The target was an AlpA family transcriptional regulator from Pseudomonadota.

Target sequence: MHPNSNPQSRDHLIDIKTVCATLCRSRASLYRDIQRGEFPKPIKLGNSSRWRMSDLNKIIDPDFPKAA

Starting antibody Fv, with VH and VL each numbered sequentially: VH: EVQLVESGAEVKKPGSSVKVSCKASGDTFSRKIYSWVRQAPGQGLEWMGGILPILGSTNYAQKFQGRVTITADESTSTAYMELSSLRSEDTAVYYCARVATRSTGSGTFDGVIAVWGQGTTVTVSS VL: QSALTQPASVSGSLGQSVTISCTGSSSNIGGNNLVSWYQQHPGKAPNLMIYDTNRVSGVSNRFSGSKSGNTASLTISGLQAEDEADYYCSSSLSLKPYVFGGGTKLTVL

In silico complex, binder last:
Amino acid sequence: MHPNSNPQSRDHLIDIKTVCATLCRSRASLYRDIQRGEFPKPIKLGNSSRWRMSDLNKIIDPDFPKAA
Amino acid sequence: EVQLVESGAEVKKPGSSVKVSCKASGDTFSRKIYSWVRQAPGQGLEWMGGILPILGSTNYAQKFQGRVTITADESTSTAYMELSSLRSEDTAVYYCARVATRSTGSGTFDGVIAVWGQGTTVTVSS
Amino acid sequence: QSALTQPASVSGSLGQSVTISCTGSSSNIGGNNLVSWYQQHPGKAPNLMIYDTNRVSGVSNRFSGSKSGNTASLTISGLQAEDEADYYCSSSLSLKPYVFGGGTKLTVL
């Protein structure tokens, strides 16, 4: 079994605004948890910070209404 | 099937507070986002804030910051919204709403309000 | 005050088509932002109909959603009396609190 290298896989990278909105948190509160080791450190892509989708899936259950 | 059942209508005096409950059934409560949206008579929909119960974390619209408190009780699968210092302009129907989310292929999260409560009418009058 | 602009009202005759617009910016309608449409009959809670171009299961195929640039559109073909309702667009986003358009009252003549 090969590791999943497709960038469109379930483990996409997510920006800070998305993380904060999805988890109903301020940016400051998120970074406090990172300092405490209670949330993963970001992955740096140039000047931006990103997190993996899997980091959020431990906390929130994504779902969407079925399309016709 | 998810259902959201809200508490009954309320009549309040200016300066008081109201607390509306929203009981979720048929769903995993703790790891879903619950929001509150109000609608004044003859007016549009206005988002107030939301909560993720497992974290107890909240996000509020700027307009309501300082007057709204959203909480959740995981043991009863119930979200609450409390609005303080009521004014006549706060007369509205208050809807609880469950936000469905998904990741996108471009590093963002989509959200839609998939389920709405029946609404709680709050009337603020002297 | 809504960042999303909808016409206050539209009307159409039975059997005709109408389109309701929702105009914003690249930060809320354009690009990868998800636009959703809600129908609200008088005295009832809103109900999700469309997200982007997808109809929610159970929604009539007379309803369709589209987006071009910073304008999203809801098209209802074959108008029926039951389509008379208020319609709201929303930009769902991880970027911000939920944003709703001001709403459009559809009258079926």

All structures and binding effects described here were computed, and none was measured experimentally.

Trial 1 introduced VH S103Y, and predicted binding was weaker, so the starting design remained the baseline. VH Ser103, in CDR-H3, had rested against target Met53. The variant could not be placed reliably on the target, leaving crowding by the much larger ring as only a possible explanation.

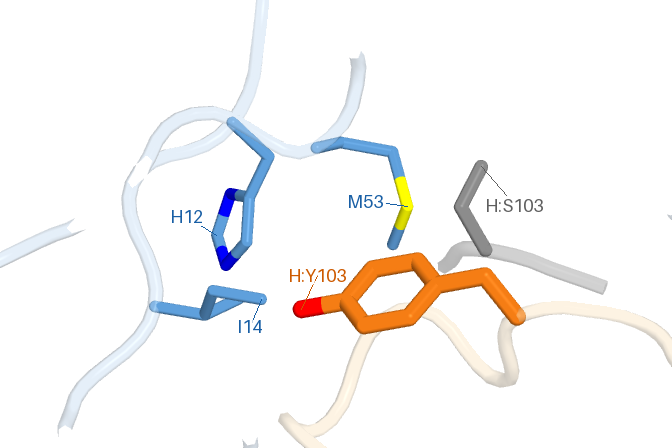
VH S103Y is shown with the old side chain in gray, the new one in orange, and target His12, Ile14 and Met53 in blue. Only one of the repeated predictions is pictured each time, with dashes for its possible hydrogen bonds; the text counts only contacts that most of the models share.

In trial 2, VL K96F raised predicted affinity and became part of the baseline. The CDR-L3 lysine had made no lasting contact, whereas phenylalanine packed against target Cys24, plausibly a good nonpolar partner for the ring. Elsewhere, VH Lys32 gained a salt bridge to target Asp61 and VH Ile54 reached target Ile59, although VH Ile33 and Leu52 each gave up some packing.

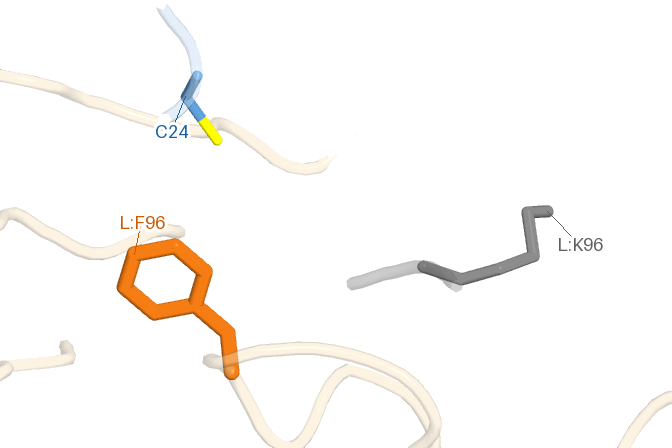
VL K96F is shown beside target Cys24, with the old binder laid onto the new pose.

Trial 3 paired VH K32R with VH R102F, and the variant was predicted to bind far more weakly. In CDR-H1, VH Lys32 had formed salt bridges with target Asp61 and Asp63, while VH Arg102 in CDR-H3 had lain against target Phe64. The first mutation kept a positive charge and the second removed one, but no dependable complex emerged to show which mattered.

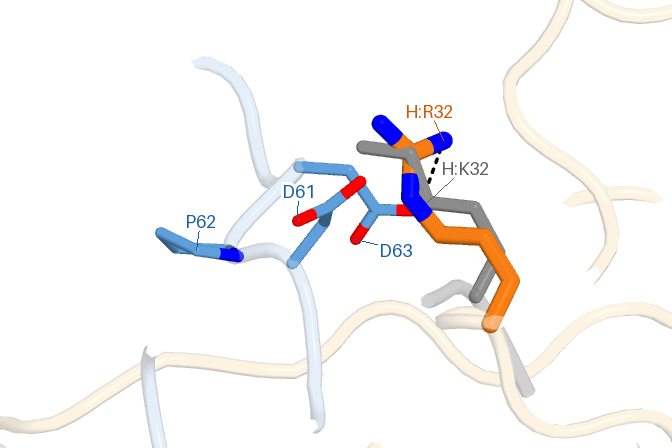
VH K32R is shown with target Asp61, Pro62 and Asp63.

Trial 4 combined VH L52F, VL Y51H and VL L95K, and predicted affinity fell sharply. VH Leu52 in CDR-H2 had touched target Ile60, and VL Leu95 in CDR-L3 had touched target Thr22 and Ile60. The framework residue VL Tyr51 had packed against target Phe64 and Pro65 and hydrogen-bonded to the proline's backbone. Added bulk, a shorter ring or a new charge could each have disturbed these largely nonpolar contacts, but the variant's placement was uncertain.

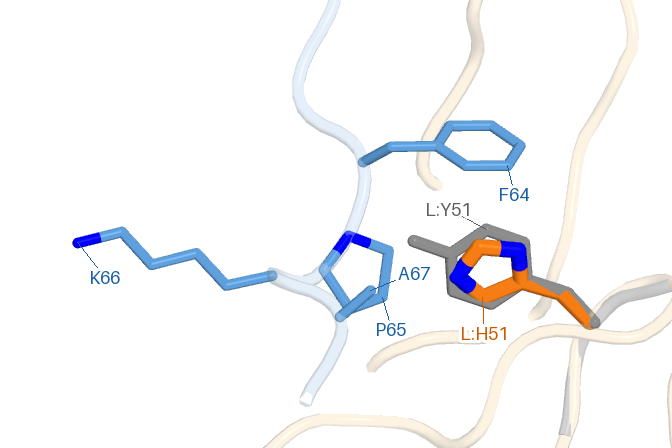
VL Y51H is shown with target Phe64, Pro65, Lys66 and Ala67, with the variant laid onto the earlier design's pose.

With VH R31Y, VH L55Y and VL S57M in trial 5, predicted binding was much weaker. VH Arg31 in CDR-H1 had hydrogen-bonded to the backbone of target Asn57, Lys58 and Asp61, whereas tyrosine kept only packing against target Ile59. In CDR-H2, VH Tyr55 reached target Leu23 and Phe39 but lost the leucine's contact with target Asp33 and its backbone hydrogen bond to target Arg25. VL Met57 in CDR-L2 held on to target Lys66 and added Ala68. The new packing apparently did not make up for the lost hydrogen bonds.

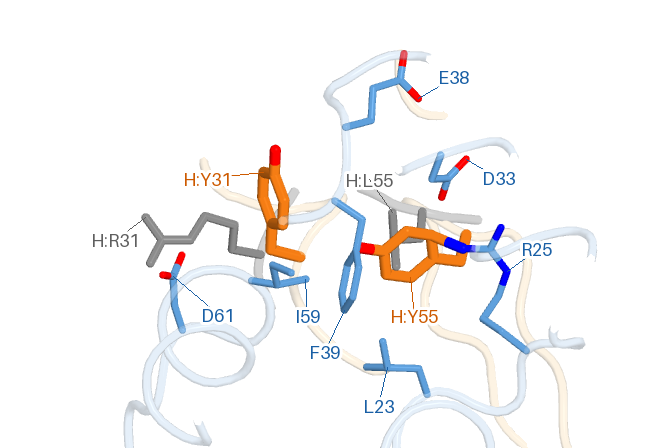
VH L55Y and R31Y are shown with target Leu23, Arg25, Asp33, Glu38, Phe39, Ile59 and Asp61.

VH R31W and VL L95S, tested together in trial 6, were expected to hurt binding badly. Tryptophan removed the flexible, charged group with which VH Arg31 had reached the backbone of target Asn57 and Lys58. Serine removed the nonpolar surface that VL Leu95 had offered to target Thr22 and Ile60. Either loss could have contributed, and the modelled complex was too uncertain to reveal replacement contacts.

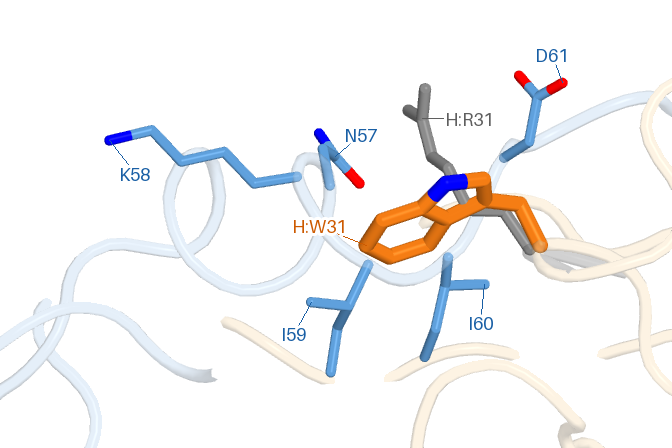
VH R31W is shown with target Asn57 through Asp61, with the variant laid onto the earlier design's pose.

Trial 7 brought in VH T28S, S103E and F109Y; the variant was predicted to bind more tightly and became the baseline. In CDR-H1, VH Ser28 hydrogen-bonded to target Asp61, which threonine had only grazed. In CDR-H3, VH Glu103 kept the contact with target Met53, and VH Tyr109 kept the ring's packing against target Thr22, Met53, Leu56 and Ile60. Both also gained a hydrogen bond to target Asn57. Adding polar partners while preserving packing probably explained the gain, though no single mutation could be credited.

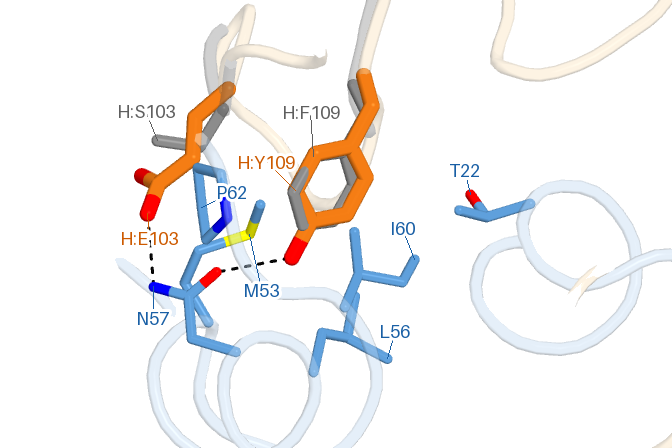
VH F109Y and S103E are shown with target Thr22, Met53, Leu56, Asn57, Ile60 and Pro62.

Trial 8 made VH R31N alone, and predicted affinity fell. Asparagine retained the packing and backbone pairing with target Asp61, but lost the hydrogen bonds to target Asn57 and Lys58 and the packing along Lys58 to Ile60. Nearby, VH Ser28 lost its bond to target Asp61, and VH Lys32 its salt bridge to target Asp63. Despite some new CDR-H3 contacts, the interface seemed to depend on arginine's long reach.

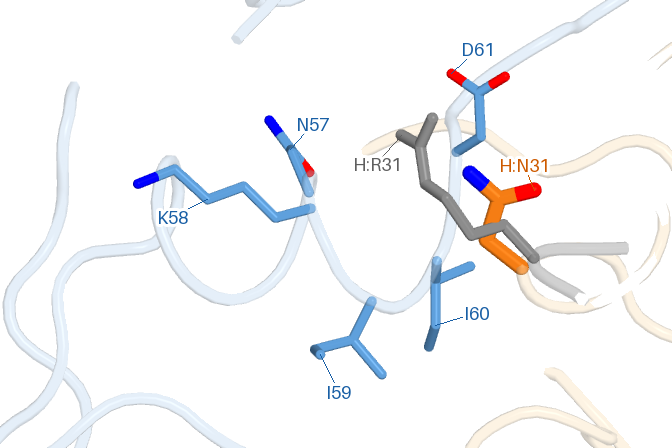
VH R31N is shown with target Asn57 through Asp61.

After VH G107K and VL P97N in trial 9, predicted binding was much stronger, and both mutations were carried forward. The backbone of VH Gly107 in CDR-H3 had hydrogen-bonded to target Thr22, yet lysine made no persistent contact. Neither proline nor asparagine at VL position 97, in CDR-L3, engaged the target steadily. Packing appeared elsewhere, between VH Ser28, Ser57 and Thr101 and target Asp61, Cys24 and Ile60, respectively. Replacing glycine and proline may have reshaped the loops, but direct contacts did not explain the gain.

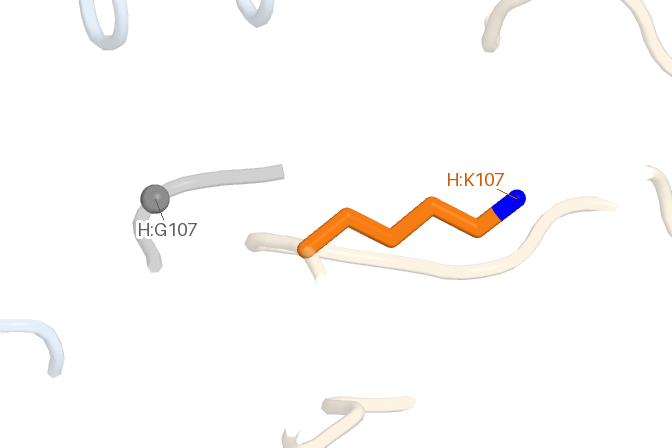
VH G107K is shown with the old binder laid onto the new pose and no target residue near enough to draw.

In trial 10, VL V56E lowered predicted affinity steeply. The CDR-L2 valine had sat against target Pro65, while glutamate found no stable partner. VH Ala100 also lost contact with target Phe64, and VH Val112 with both Phe64 and Pro65. A charge beside this nonpolar stretch probably unsettled packing shared by the two chains.

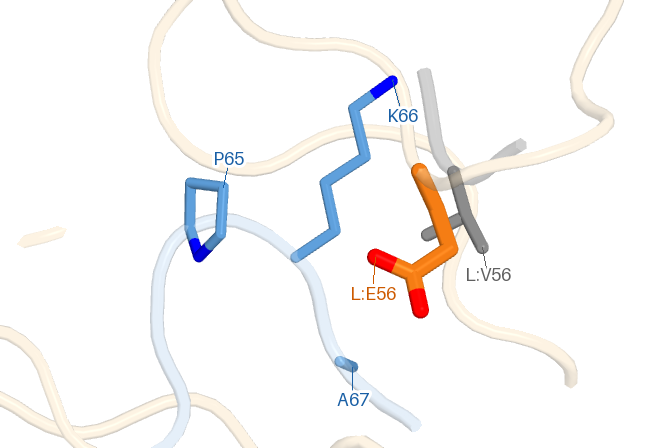
VL V56E is shown with target Pro65, Lys66 and Ala67.

Trial 11 joined VH S57F with VH R102E, giving a variant predicted to bind far more weakly. VH Ser57 in CDR-H2 had hydrogen-bonded to the backbone of target Leu23 and touched Cys24, and VH Arg102 had packed against target Phe64. No trustworthy arrangement was obtained for the variant. A ring may have been too bulky for the serine's site, or glutamate may have suited the acidic stretch before target Phe64 poorly.

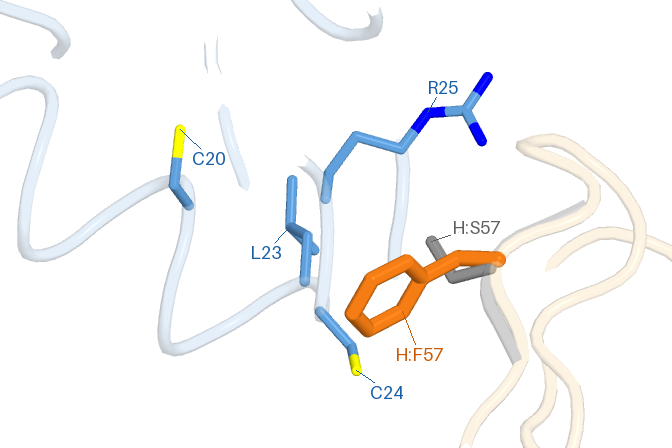
VH S57F is shown with target Cys20, Leu23, Cys24 and Arg25, with the variant laid onto the earlier design's pose.

Trial 12 made VL N54L, L95G and F96I, and predicted binding was much weaker. In CDR-L2, VL Leu54 touched target Ala67 just as asparagine had. VL Gly95 lost the leucine's marginal contact with target Thr22 and Ile60, and VL Ile96 kept target Cys24 but no longer reached Leu23. Thinner packing and a more flexible CDR-L3 were plausible causes, although the mutations were not tested separately.

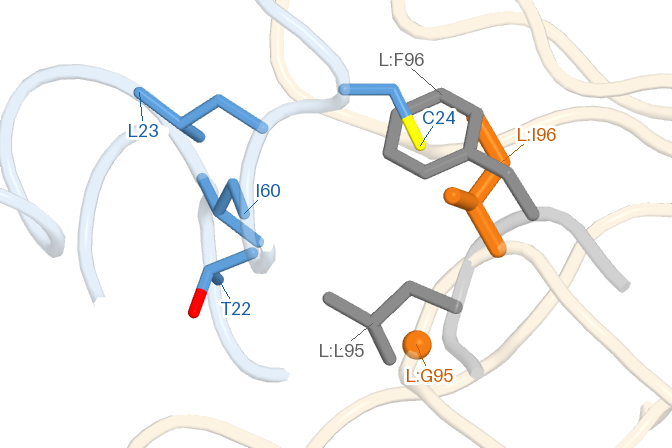
VL F96I and L95G are shown with target Thr22, Leu23, Cys24 and Ile60.

VH S57A, in trial 13, left predicted affinity about the same and was not adopted. Alanine gave up the serine's hydrogen bond to the backbone of target Leu23 and its contact with Cys24, leaning on target Arg25 instead. The hydroxyl therefore appeared dispensable, at least when the side chain stayed small.

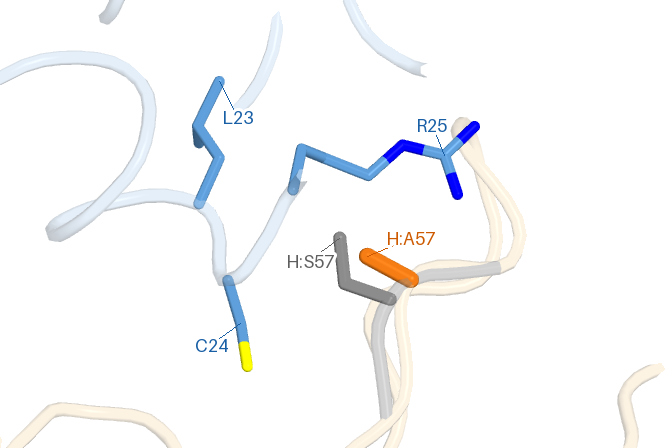
VH S57A is shown with target Leu23, Cys24 and Arg25.

Trial 14 tested VH G111A with VL N32S; predicted binding was essentially unchanged, and the baseline stood. Alanine at VH position 111 in CDR-H3 only brushed target Phe64, as glycine had. VL position 32 in CDR-L1 made no sustained contact with either residue. These modest changes were presumably too peripheral to matter.

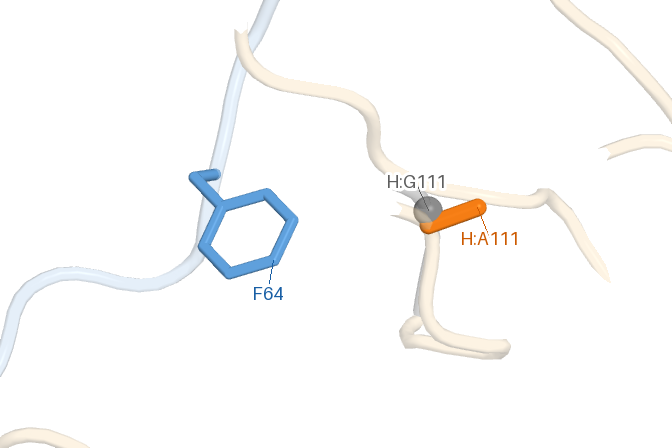
VH G111A is shown beside target Phe64.

In trial 15, VH K32L and T101I were together expected to hurt binding. Leucine scarcely reached target Asp61 and could not replace the lysine's salt bridges to Asp61 and Asp63. In CDR-H3, VH Ile101 kept the packing against target Ile60 and the backbone pairing with Asp63, but lost a further hydrogen bond to that aspartate. The nonpolar pair likely left the target's acidic side chains with poorer partners.

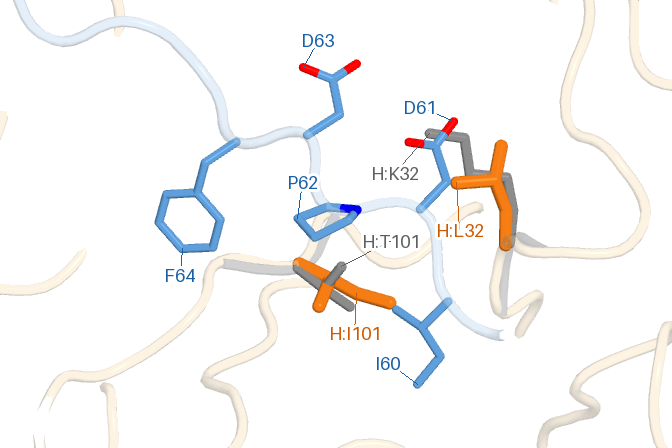
VH T101I and K32L are shown with target Ile60 through Phe64.

Trial 16 restored starting residues through VH E103S, VH Y109F and VL F96K, and predicted affinity fell sharply. VH Ser103 and Phe109 lacked the hydrogen bonds to target Asn57, and the ring no longer reached target Thr22 or Met53. VL Lys96 touched target Cys24 and hydrogen-bonded to the backbone of Leu23, but did not pack against that leucine. This supported the joint value of the three replaced residues without separating their contributions.

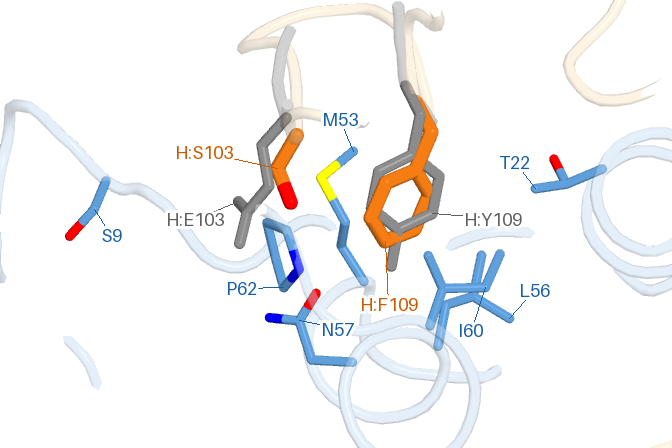
VH Y109F and E103S are shown with target Ser9, Thr22, Met53, Leu56, Asn57, Ile60 and Pro62.

The best design overall was the baseline set in trial 9, which carried VH T28S, S103E, G107K and F109Y with VL K96F and P97N. It was predicted to bind far more tightly than the starting design, and its interface was modelled with confidence.

Final sequence: VH: EVQLVESGAEVKKPGSSVKVSCKASGDSFSRKIYSWVRQAPGQGLEWMGGILPILGSTNYAQKFQGRVTITADESTSTAYMELSSLRSEDTAVYYCARVATRETGSKTYDGVIAVWGQGTTVTVSS VL: QSALTQPASVSGSLGQSVTISCTGSSSNIGGNNLVSWYQQHPGKAPNLMIYDTNRVSGVSNRFSGSKSGNTASLTISGLQAEDEADYYCSSSLSLFNYVFGGGTKLTVL

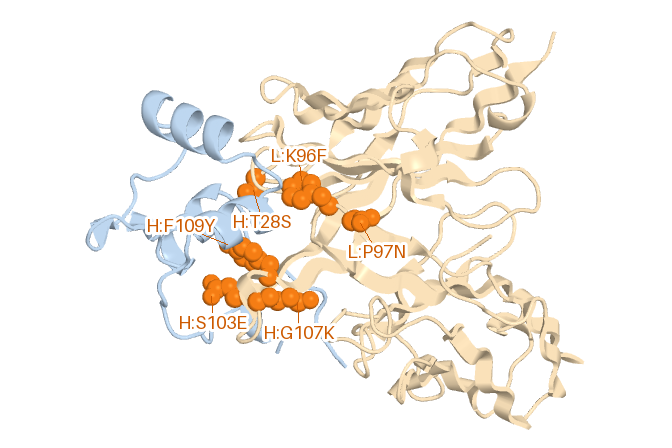
The whole final complex is shown with the target in pale blue, the binder in pale orange, and side chains that differ from the start as orange spheres.

Against this target, the predictions favored polar partners along target Asn57 to Asp63. VH Arg31 supplied a long side chain that bonded to the target's backbone, while VH Lys32 and Arg98 supplied positive charge for its aspartates. VH Ser28, Glu103 and Tyr109 were favored as a group, adding hydrogen bonds to target Asp61 and Asn57 while keeping a ring against target Met53, Leu56 and Ile60.

Elsewhere, the predictions favored nonpolar packing, with VL Phe96 against target Leu23 and Cys24, and VL Val56 against target Pro65, alongside VL Tyr51 and VH Val112. VH Lys107 and VL Asn97 were favored as a pair despite making no steady contact, and VH position 57 accepted either serine or alanine. The clearest changes to avoid were asparagine at VH position 31, tyrosine at VH position 103 and glutamate at VL position 56. Aromatic residues at VH position 31 and replacements of VH Lys32, VH Arg102 or VL Leu95 also accompanied weaker predicted binding, but were tested only alongside other mutations.